# Design review: a minibinder against pantoate–beta-alanine ligase

The surface covered by the binder consists of beta strands, with exposed leucines, a tyrosine and several polar side chains, bordered by loops and helices. It belongs to pantoate–beta-alanine ligase from Roseomonas gilardii, and the sequence used may represent one domain of the enzyme.

Target sequence: MRMQEGFVVLSSAVGSAAKAGEIARALVSARQAALGGERDAEVLRRLIRDRVGQEPRLQLDYASIADAATMEELRTITPEALALVAARLGRTRLLDNMRLMAPG

Starting binder, 86 residues: DIVDKLREKYPDNVRITQTDKGLRAEIYSNRSSDDDDDYSYYIVMILTRENGELVPKEARSFGNSDDYTEDERSRIAVKYMRAVLQ

Computed backbone of the complex, before any changes:
């Protein structure tokens, strides 16, 4: 557990980092595909969904590939494309996001 | 409404407090890495009423990475919160 400027965070309530790590790994997989030339946003969404789906205790709420300036869903990614994930581990909703094209 | 939805969707990881600018909502997410002790993502926002609906304002996300601009941090936070309204 990490203390953050007077906040007390209930570590058991935010779940296991191993399950959150699967979300990060899904985002990294999509980023690696984008850096390798994949431009079809639906292919990238599917990579995320498939990777998150390998962990049966995670329930994916959504995976978005969106433009950073408008936050609208993309068909073809742009240099500013973001991947955003929301998933649940039991009652805890986990969020993570990553640039697909920019250095990390 | 959005307060109820926030507590429903984040029952163990949202804090809502009253401020002079409106309701302040704080969401804590697990770090997306393998390290159990690191929380990599926080969203802080003010919820203000517009046309009868609470909407997120002054939203900002925090993480271990500084590769986002402040405008991007705000837009990311807003996108997550608007999805709550769906």
């Amino acid at each position: 557990m990490r203390m953050q400027e007077g906040f007390v965070v209930l570590s058991s309530a935010v779940g296991s980092a191993a399950k959150a790590g699967e979300i990060a790994r899904a985002l990294v997989s999509a980023r690696q595909a984008a850096l390798g030339g994949e431009r079809d946003a639906e292919v990238l969404r599917r990579l995320i969904r498939d990777r998150v789906g390998q962990e049966p205790r995670l329930q994916l709420d959504y995976a978005s590939i969106a433009d950073a300036a408008t936050m609208e869903e993309l068909r073809t990614i742009t240099p500013e494309a973001l991947a955003l994930v929301a998933a649940r581990l039991g009652r805890t909703r986990l969020l993570d996001n990553m640039r697909l094209m920019a250095p990390g | 409404d959005i307060v109820d939805k926030l507590r429903e969707k984040y029952p163990d990881n949202v804090r809502i407090t009253q401020t002079d600018k409106g309701l302040r909502a704080e969401i804590y997410s697990n770090r997306s890495s393998d390290d159990d002790d690191d929380y990599s993502y926080y969203i802080v926002m003010i919820l203000t009423r517009e046309n009868g609906e609470l909407v997120p304002k002054e939203a900002r996300s925090f993480g271990n990475s500084d590769d986002y601009t402040e405008d991007e941090r705000s837009r990311i936070a807003v996108k997550y919160m608007r999805a709550v309204l769906q």

All structures and effects on binding described here came from computation, not experiment. Each design was built on and compared with the reference, meaning the best design so far, and its substitutions were carried forward only if it ranked higher.

## 1. Pro11 to Leu and Asp38 to Glu

Two binder loops changed: Pro11 to Leu and Asp38 to Glu. Pro11 had grazed target Arg91, while Asp38 had no lasting contact. The design ranked lower than the start. No reliable bound structure emerged, so contacts could not explain the result, although losing proline may have loosened its loop.

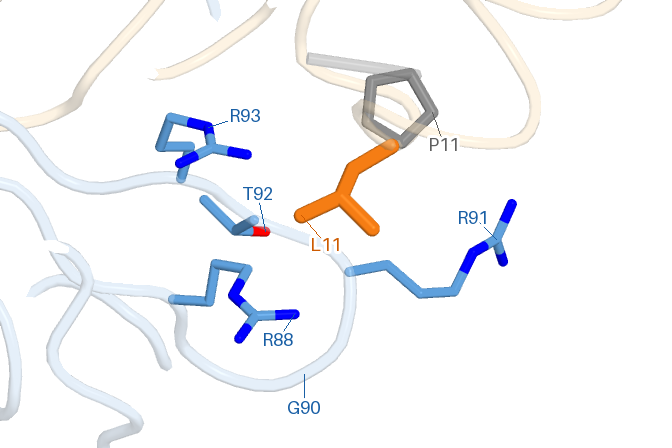
Pro11 to Leu near target Arg91, Thr92 and Arg93, with the old side chain gray, the new one orange and target residues blue. Throughout, dashed lines are the polar contacts of just the one model drawn; the text follows the consensus of the predictions, so the two can differ.

## 2. Asn30 to Val and Lys79 to Phe

Asn30 to Val altered a loop residue that brushed target Ser16 and Leu94. Lys79 to Phe, in the binder's second helix, replaced a lysine that lay against target Met71 and Leu84, hydrogen-bonded to the Met71 backbone and formed a salt bridge with Glu73.

Predicted affinity increased, and this design became the reference. The binder shifted, with Phe79 settling against target Tyr62, Ser64, Met71 and Leu84, and binder Asp12 pairing with target Arg91. Val30 made only light contacts. An aromatic ring probably suited the largely nonpolar patch better than lysine, though neither substitution was tested alone.

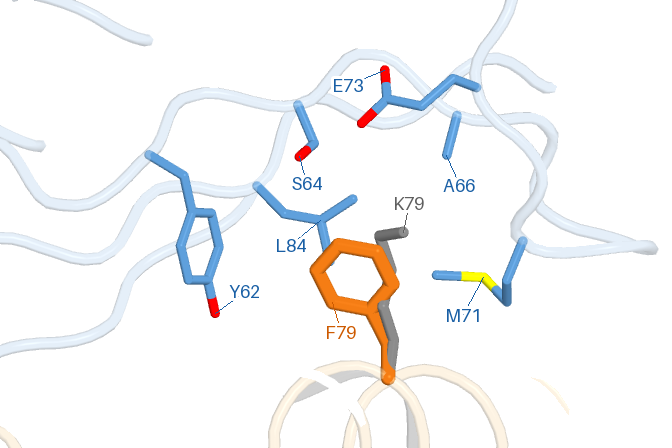
Lys79 to Phe among target Tyr62, Ser64, Met71, Glu73 and Leu84.

## 3. Val30 to Tyr and Arg31 to His

Val30 to Tyr and Arg31 to His changed neighboring loop residues. The valine had skimmed several nonpolar target residues, and the arginine had a salt bridge to target Asp96. The ranking was essentially unchanged. Tyr30 rested on target Val14, Ala17, Ala20 and Leu94, while His31 found no steady partner. The changes may have offset each other, or both mattered little.

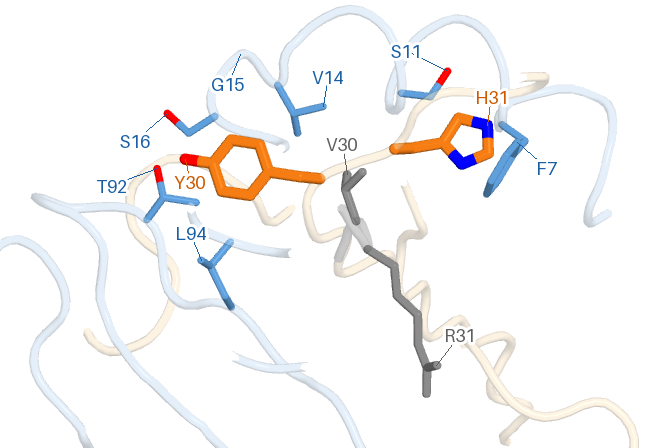
Val30 to Tyr and Arg31 to His, with target Phe7, Val14, Ser16 and Leu94.

## 4. Tyr41 to Phe and Tyr80 to Arg

The substitutions were Tyr41 to Phe in the third strand and Tyr80 to Arg in the second helix. Both tyrosines had touched target Leu95 and hydrogen-bonded to Asn97. Tyr80 also met target Tyr62 and Leu84 and bonded to the Asp96 backbone.

Predicted affinity decreased. Phe41 still packed but lacked its hydrogen bond. Arg80 bonded to target Tyr62, Asn97 and nearby backbone but left Leu84, and binder Arg31 lost its salt bridge. Either the missing hydroxyl at 41 or the missing ring at 80 could have been responsible.

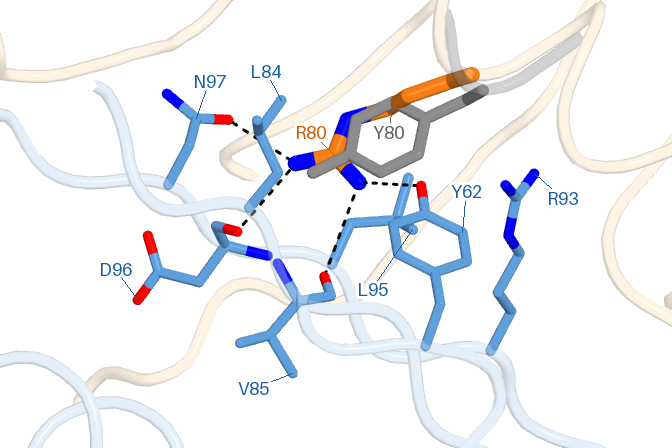
Tyr80 to Arg beside target Tyr62, Val85, Leu95, Asp96 and Asn97.

## 5. Ser33 to Leu and Tyr80 to Leu

Ser33 to Leu changed a loop residue with no regular partner, and Tyr80 to Leu replaced the ring bonded to target Asp96 and Asn97. This design ranked below the reference. Leu33 just reached target Ala24. Leu80 lay against target Leu84 and Leu95 but lost the hydrogen bonds and the Tyr62 contact, suggesting that nonpolar packing alone was insufficient here.

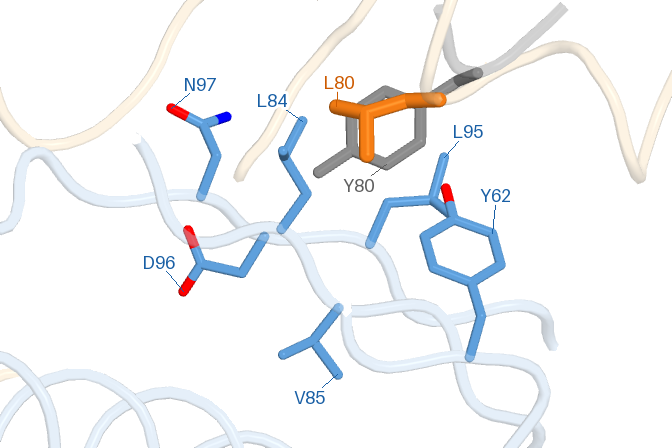
Tyr80 to Leu, with target Tyr62, Leu84, Leu95 and Asn97.

## 6. Ser65 to Thr and Glu72 to Phe

Ser65 to Thr, at a loop position without steady contact, accompanied Glu72 to Phe in the second helix. Glu72 had formed a salt bridge with target Arg99 while sitting near the like charge of target Glu80. Predicted affinity decreased sharply, and the binder could not be placed with confidence. Loss of the charge pair was a plausible but unconfirmed cause.

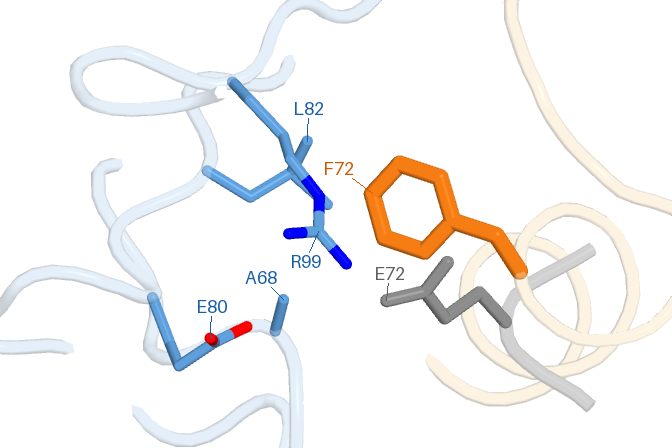
Glu72 to Phe near target Ala68, Glu80, Leu82 and Arg99.

## 7. Tyr41 to Phe and Phe79 to Ile

Tyr41 to Phe was now paired with Phe79 to Ile. The tyrosine had bonded to target Asn97, and the phenylalanine had covered target Tyr62, Ser64, Met71 and Leu84. The design ranked far lower and yielded no dependable complex. Beta-branched isoleucine may have been a poor stand-in for a flat ring, but the lost hydroxyl could also have contributed.

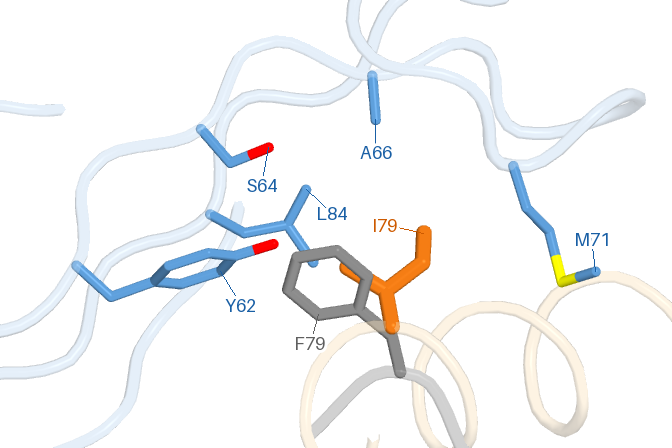
Phe79 to Ile, with target Tyr62, Ser64, Met71 and Leu84.

## 8. Ile43 to Leu and Phe79 to Leu

Ile43 to Leu altered a third-strand residue resting on target Leu95, and Phe79 to Leu replaced the ring on the target's Tyr62 and Met71 patch. A large decrease in predicted affinity followed, with the binding geometry uncertain. Together with design 7, this suggested that position 79 needed more than hydrophobicity, although both designs carried another substitution.

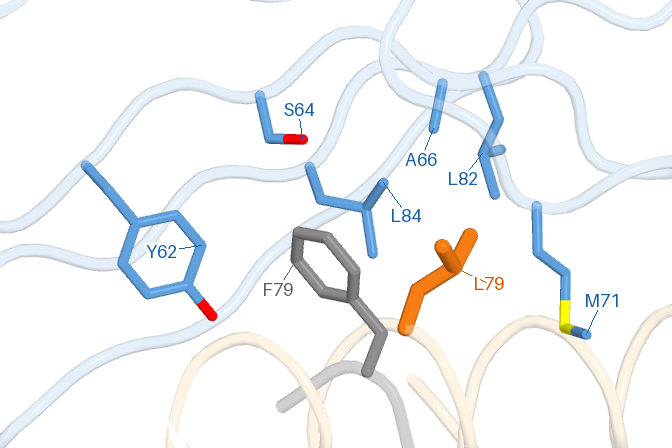
Phe79 to Leu near target Tyr62, Met71, Leu82 and Leu84.

## 9. Val30 to Ile and Arg75 to Lys

Val30 to Ile enlarged a lightly engaged loop residue. Arg75 to Lys changed a second-helix residue that lay on target Ala69 and Met71 and bonded to the Ala68 backbone. Predicted affinity held about level. In a shifted complex, Ile30 grazed target Leu94, while Lys75 kept the packing and bonded to the target's Ala69 backbone. Lysine apparently did much the same job as arginine.

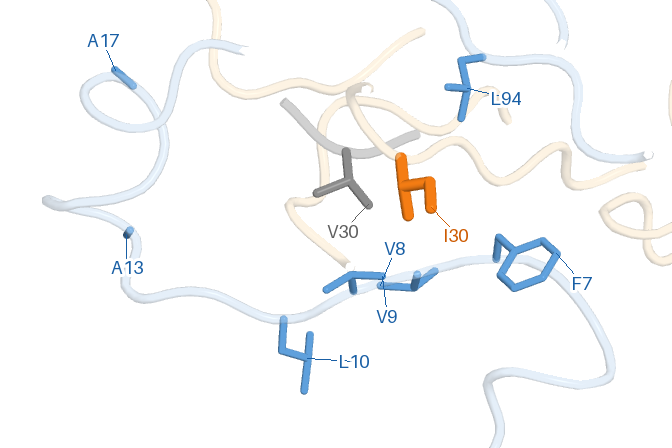
Val30 to Ile, with target Leu10, Ala13, Ala17 and Leu94.

## 10. Asp12 to Pro and Phe79 to Trp

Asp12 to Pro replaced the loop residue paired with target Arg91, and Phe79 to Trp enlarged the ring against target Tyr62, Ser64, Met71 and Leu84. The design ranked lower. Trp79 kept those partners, but the binder moved, Pro12 only brushed target Arg91 and Thr92, and binder Tyr10 left target Leu95. The lost salt bridge, the bulkier ring or both may have been the cause.

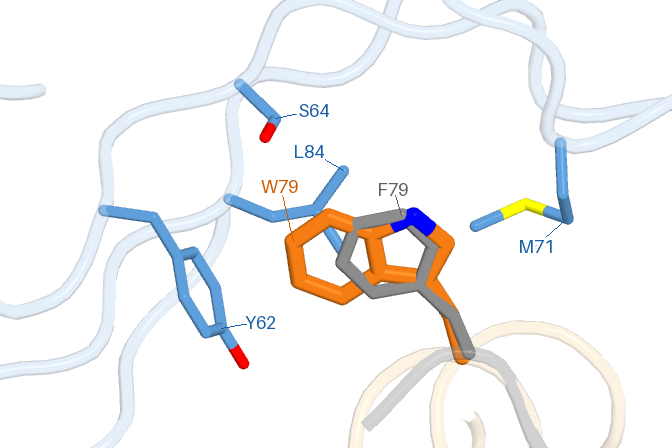
Phe79 to Trp against target Tyr62, Ser64, Met71 and Leu84.

## 11. Thr69 to Gln and Arg75 to Leu

Thr69 to Gln changed a loop residue in faint contact with target Arg99. Arg75 to Leu replaced the side chain engaging target Ala68, Ala69 and Met71. Predicted affinity decreased steeply, and no trustworthy placement was found. Unlike arginine or lysine, a leucine side chain cannot donate a hydrogen bond to the target's backbone, which may have mattered.

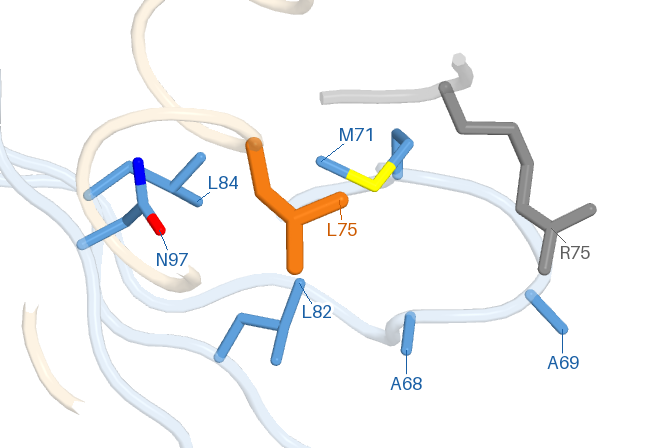
Arg75 to Leu, with the variant laid onto the earlier design's pose, near target Ala68, Ala69 and Met71.

## 12. Arg31 to Tyr

The lone substitution, Arg31 to Tyr, replaced the binder loop residue that formed a salt bridge with target Asp96. It ranked about even with the reference. The binder shifted, and Tyr31 hydrogen-bonded to target Asp96 and leaned on Ala20. The salt bridge therefore seemed dispensable, consistent with the histidine in design 3.

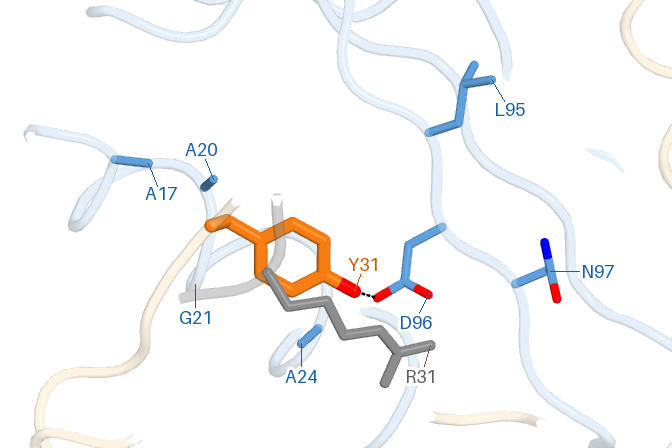
Binder Arg31 to Tyr, with target Ala20, Ala24, Asp96 and Asn97.

## 13. Tyr10 to Phe

Tyr10 to Phe removed the hydroxyl from a loop residue lying against target Arg93 and Leu95. The design ranked higher and became the reference. Phe10 kept the same partners, while binder Asp12 stopped packing against target Arg91, moved onto Ala13 and Thr92, and hydrogen-bonded to the latter. The gain belonged to this substitution alone, perhaps because the less polar ring let the loop seat better.

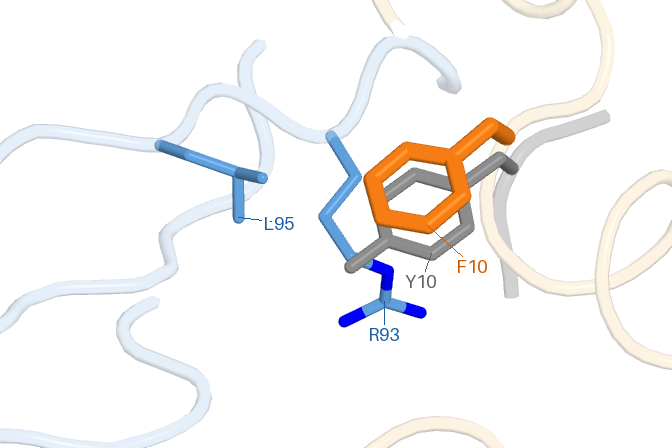
Tyr10 to Phe beside target Arg93 and Leu95.

## 14. Glu26 to Pro

Glu26 to Pro changed a second-strand residue with no persistent target contact in the reference. Predicted affinity decreased greatly. Pro26 had no partner either, but the binder shifted and its Asp12 lost target Ala13 and Thr92. Proline lacks the backbone NH used in strand pairing, so it probably distorted the binder's sheet.

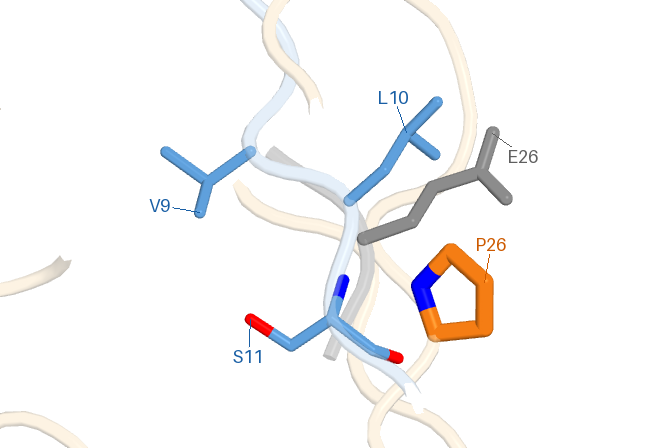
Glu26 to Pro, with the old binder laid onto the new pose, near target Val9, Leu10 and Ser11.

## 15. Arg24 to Leu and Asp36 to Ile

Arg24 to Leu in the second strand and Asp36 to Ile in a loop replaced charged residues that made no steady contact. The result ranked below the reference. Neither new side chain engaged the target, yet the binder moved, its Asp12 lost packing and its Arg15 lost a salt bridge to target Glu5. The effect appeared indirect, and local contacts did not explain it.

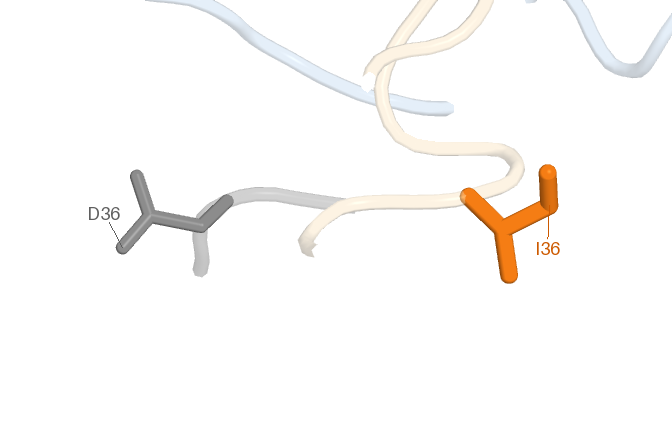
Asp36 to Ile, with the old binder laid onto the new pose and no target residue close enough to draw.

## 16. Asp12 to Asn and Tyr80 to His

Asp12 to Asn neutralized the loop residue on target Ala13 and Thr92. Tyr80 to His put a smaller ring where tyrosine had met target Tyr62, Leu84 and Leu95 and bonded to Asp96 and Asn97.

Predicted affinity increased greatly, making this the reference. Asn12 kept the bond to target Thr92. His80 preserved the packing and hydrogen-bonded to target Tyr62 and Asn97, though no longer to Asp96. Binder Asn64 gained a bond to target Asp96, and binder Tyr41 and Val84 settled against target Asn97 and Arg93, respectively. A compact polar ring may have let its neighbors fit more closely, but the two substitutions' contributions could not be separated.

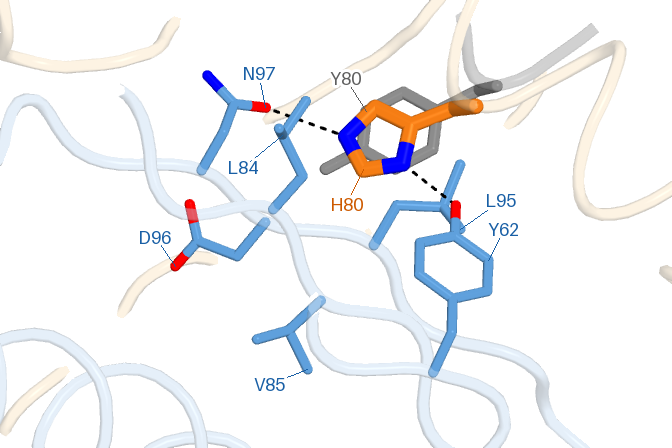
Tyr80 to His among target Tyr62, Leu84, Leu95, Asp96 and Asn97.

## 17. Tyr28 to Gln and Ser29 to Asn

Tyr28 to Gln and Ser29 to Asn both lay in the second strand. Tyr28 had covered target Gly6, while Ser29 touched target Leu94 and bonded to the Leu95 backbone. The design ranked lower. Asn29 reproduced the serine's contacts, but Gln28 held none, and binder Tyr41 stopped packing against target Asn97. Losing the ring seemed the likelier cause.

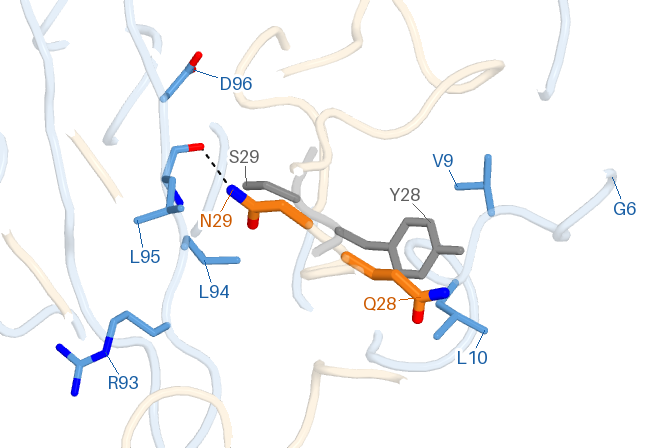
Tyr28 to Gln and Ser29 to Asn, with target Gly6, Leu94 and Leu95.

## 18. Gly63 to Asn

Gly63 to Asn added a side chain at a loop position with no consistent target contact. Predicted affinity stayed about the same. Asn63 remained unengaged, binder Asn64 lost its bonds to target Asp96 and Asn97, and binder Asp34 lost a salt bridge to target Arg25. Those contacts probably contributed little.

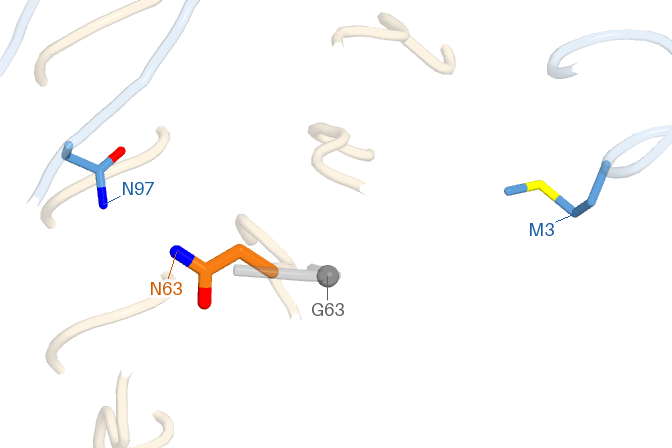
Gly63 to Asn, with target Met3 and Asn97.

## 19. Asn12 to Asp and Asn13 to Phe

Asn12 to Asp restored a charge at the loop position bonded to target Thr92. Asn13 to Phe replaced its neighbor, which touched target Thr92 and bonded to the Arg93 backbone. The design ranked far lower. Asp12 merely grazed target Arg91, Phe13 lay on target Leu10, and the contacts lost in design 18 disappeared again. Since earlier references had accommodated Asp12, the loop's lost hydrogen bonds may have owed more to Phe13, though this was not isolated.

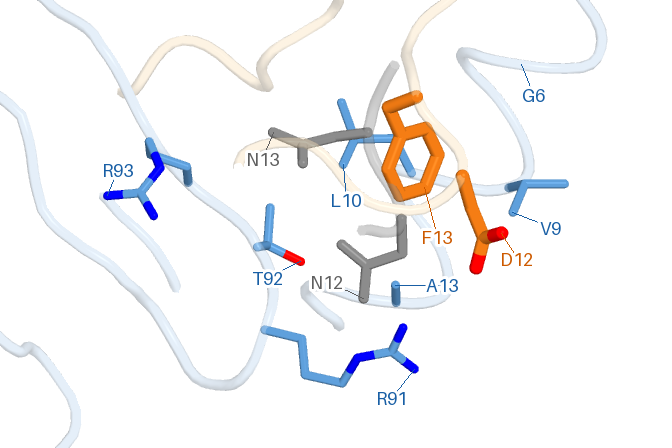
Asn12 to Asp and Asn13 to Phe near target Leu10, Arg91, Thr92 and Arg93.

## The best design and what the target favors

Design 16 was the best overall, ranking far higher than the start with a confidently predicted interface. It carried Tyr10 to Phe, Asp12 to Asn, Asn30 to Val, Lys79 to Phe and Tyr80 to His.

Final binder: DIVDKLREKFPNNVRITQTDKGLRAEIYSVRSSDDDDDYSYYIVMILTRENGELVPKEARSFGNSDDYTEDERSRIAVFHMRAVLQ

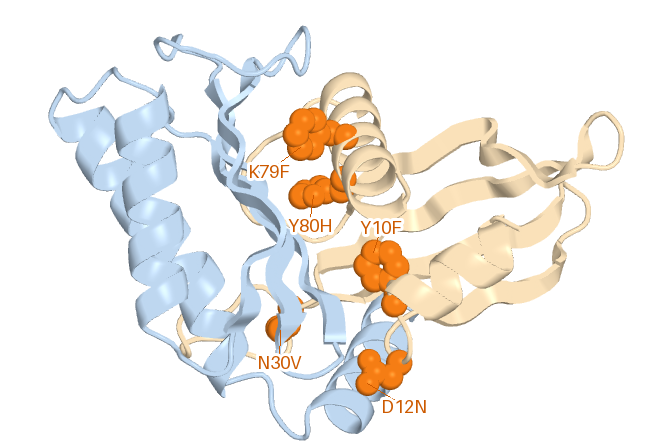
The whole final complex, with the target pale blue, the binder pale orange and side chains that differ from the start as orange spheres.

The predictions favored adjacent rings on the binder's second helix: phenylalanine at 79 against target Tyr62, Met71 and Leu84, and histidine at 80, which combined packing with hydrogen bonds to target Tyr62 and Asn97. On the same helix, they favored arginine or lysine at 75 for the target's loop backbone and glutamate at 72 opposite target Arg99.

Along the target's Thr92 to Asn97 stretch, they favored binder Phe10, small polar residues at 12 and 13 (asparagines in the best design) and Tyr41 with its hydroxyl. Binder Tyr28 over target Gly6 also appeared useful, whereas positions 30, 31 and 63 tolerated the alternatives tried.

Most of these preferences were inferred from paired substitutions. With that caveat, the predictions argued against aliphatic residues or tryptophan at binder position 79, leucine or arginine at 80, nonpolar replacements at 13, 72 and 75, exchanging the charges at 24 and 36 for nonpolar groups, and proline at strand position 26.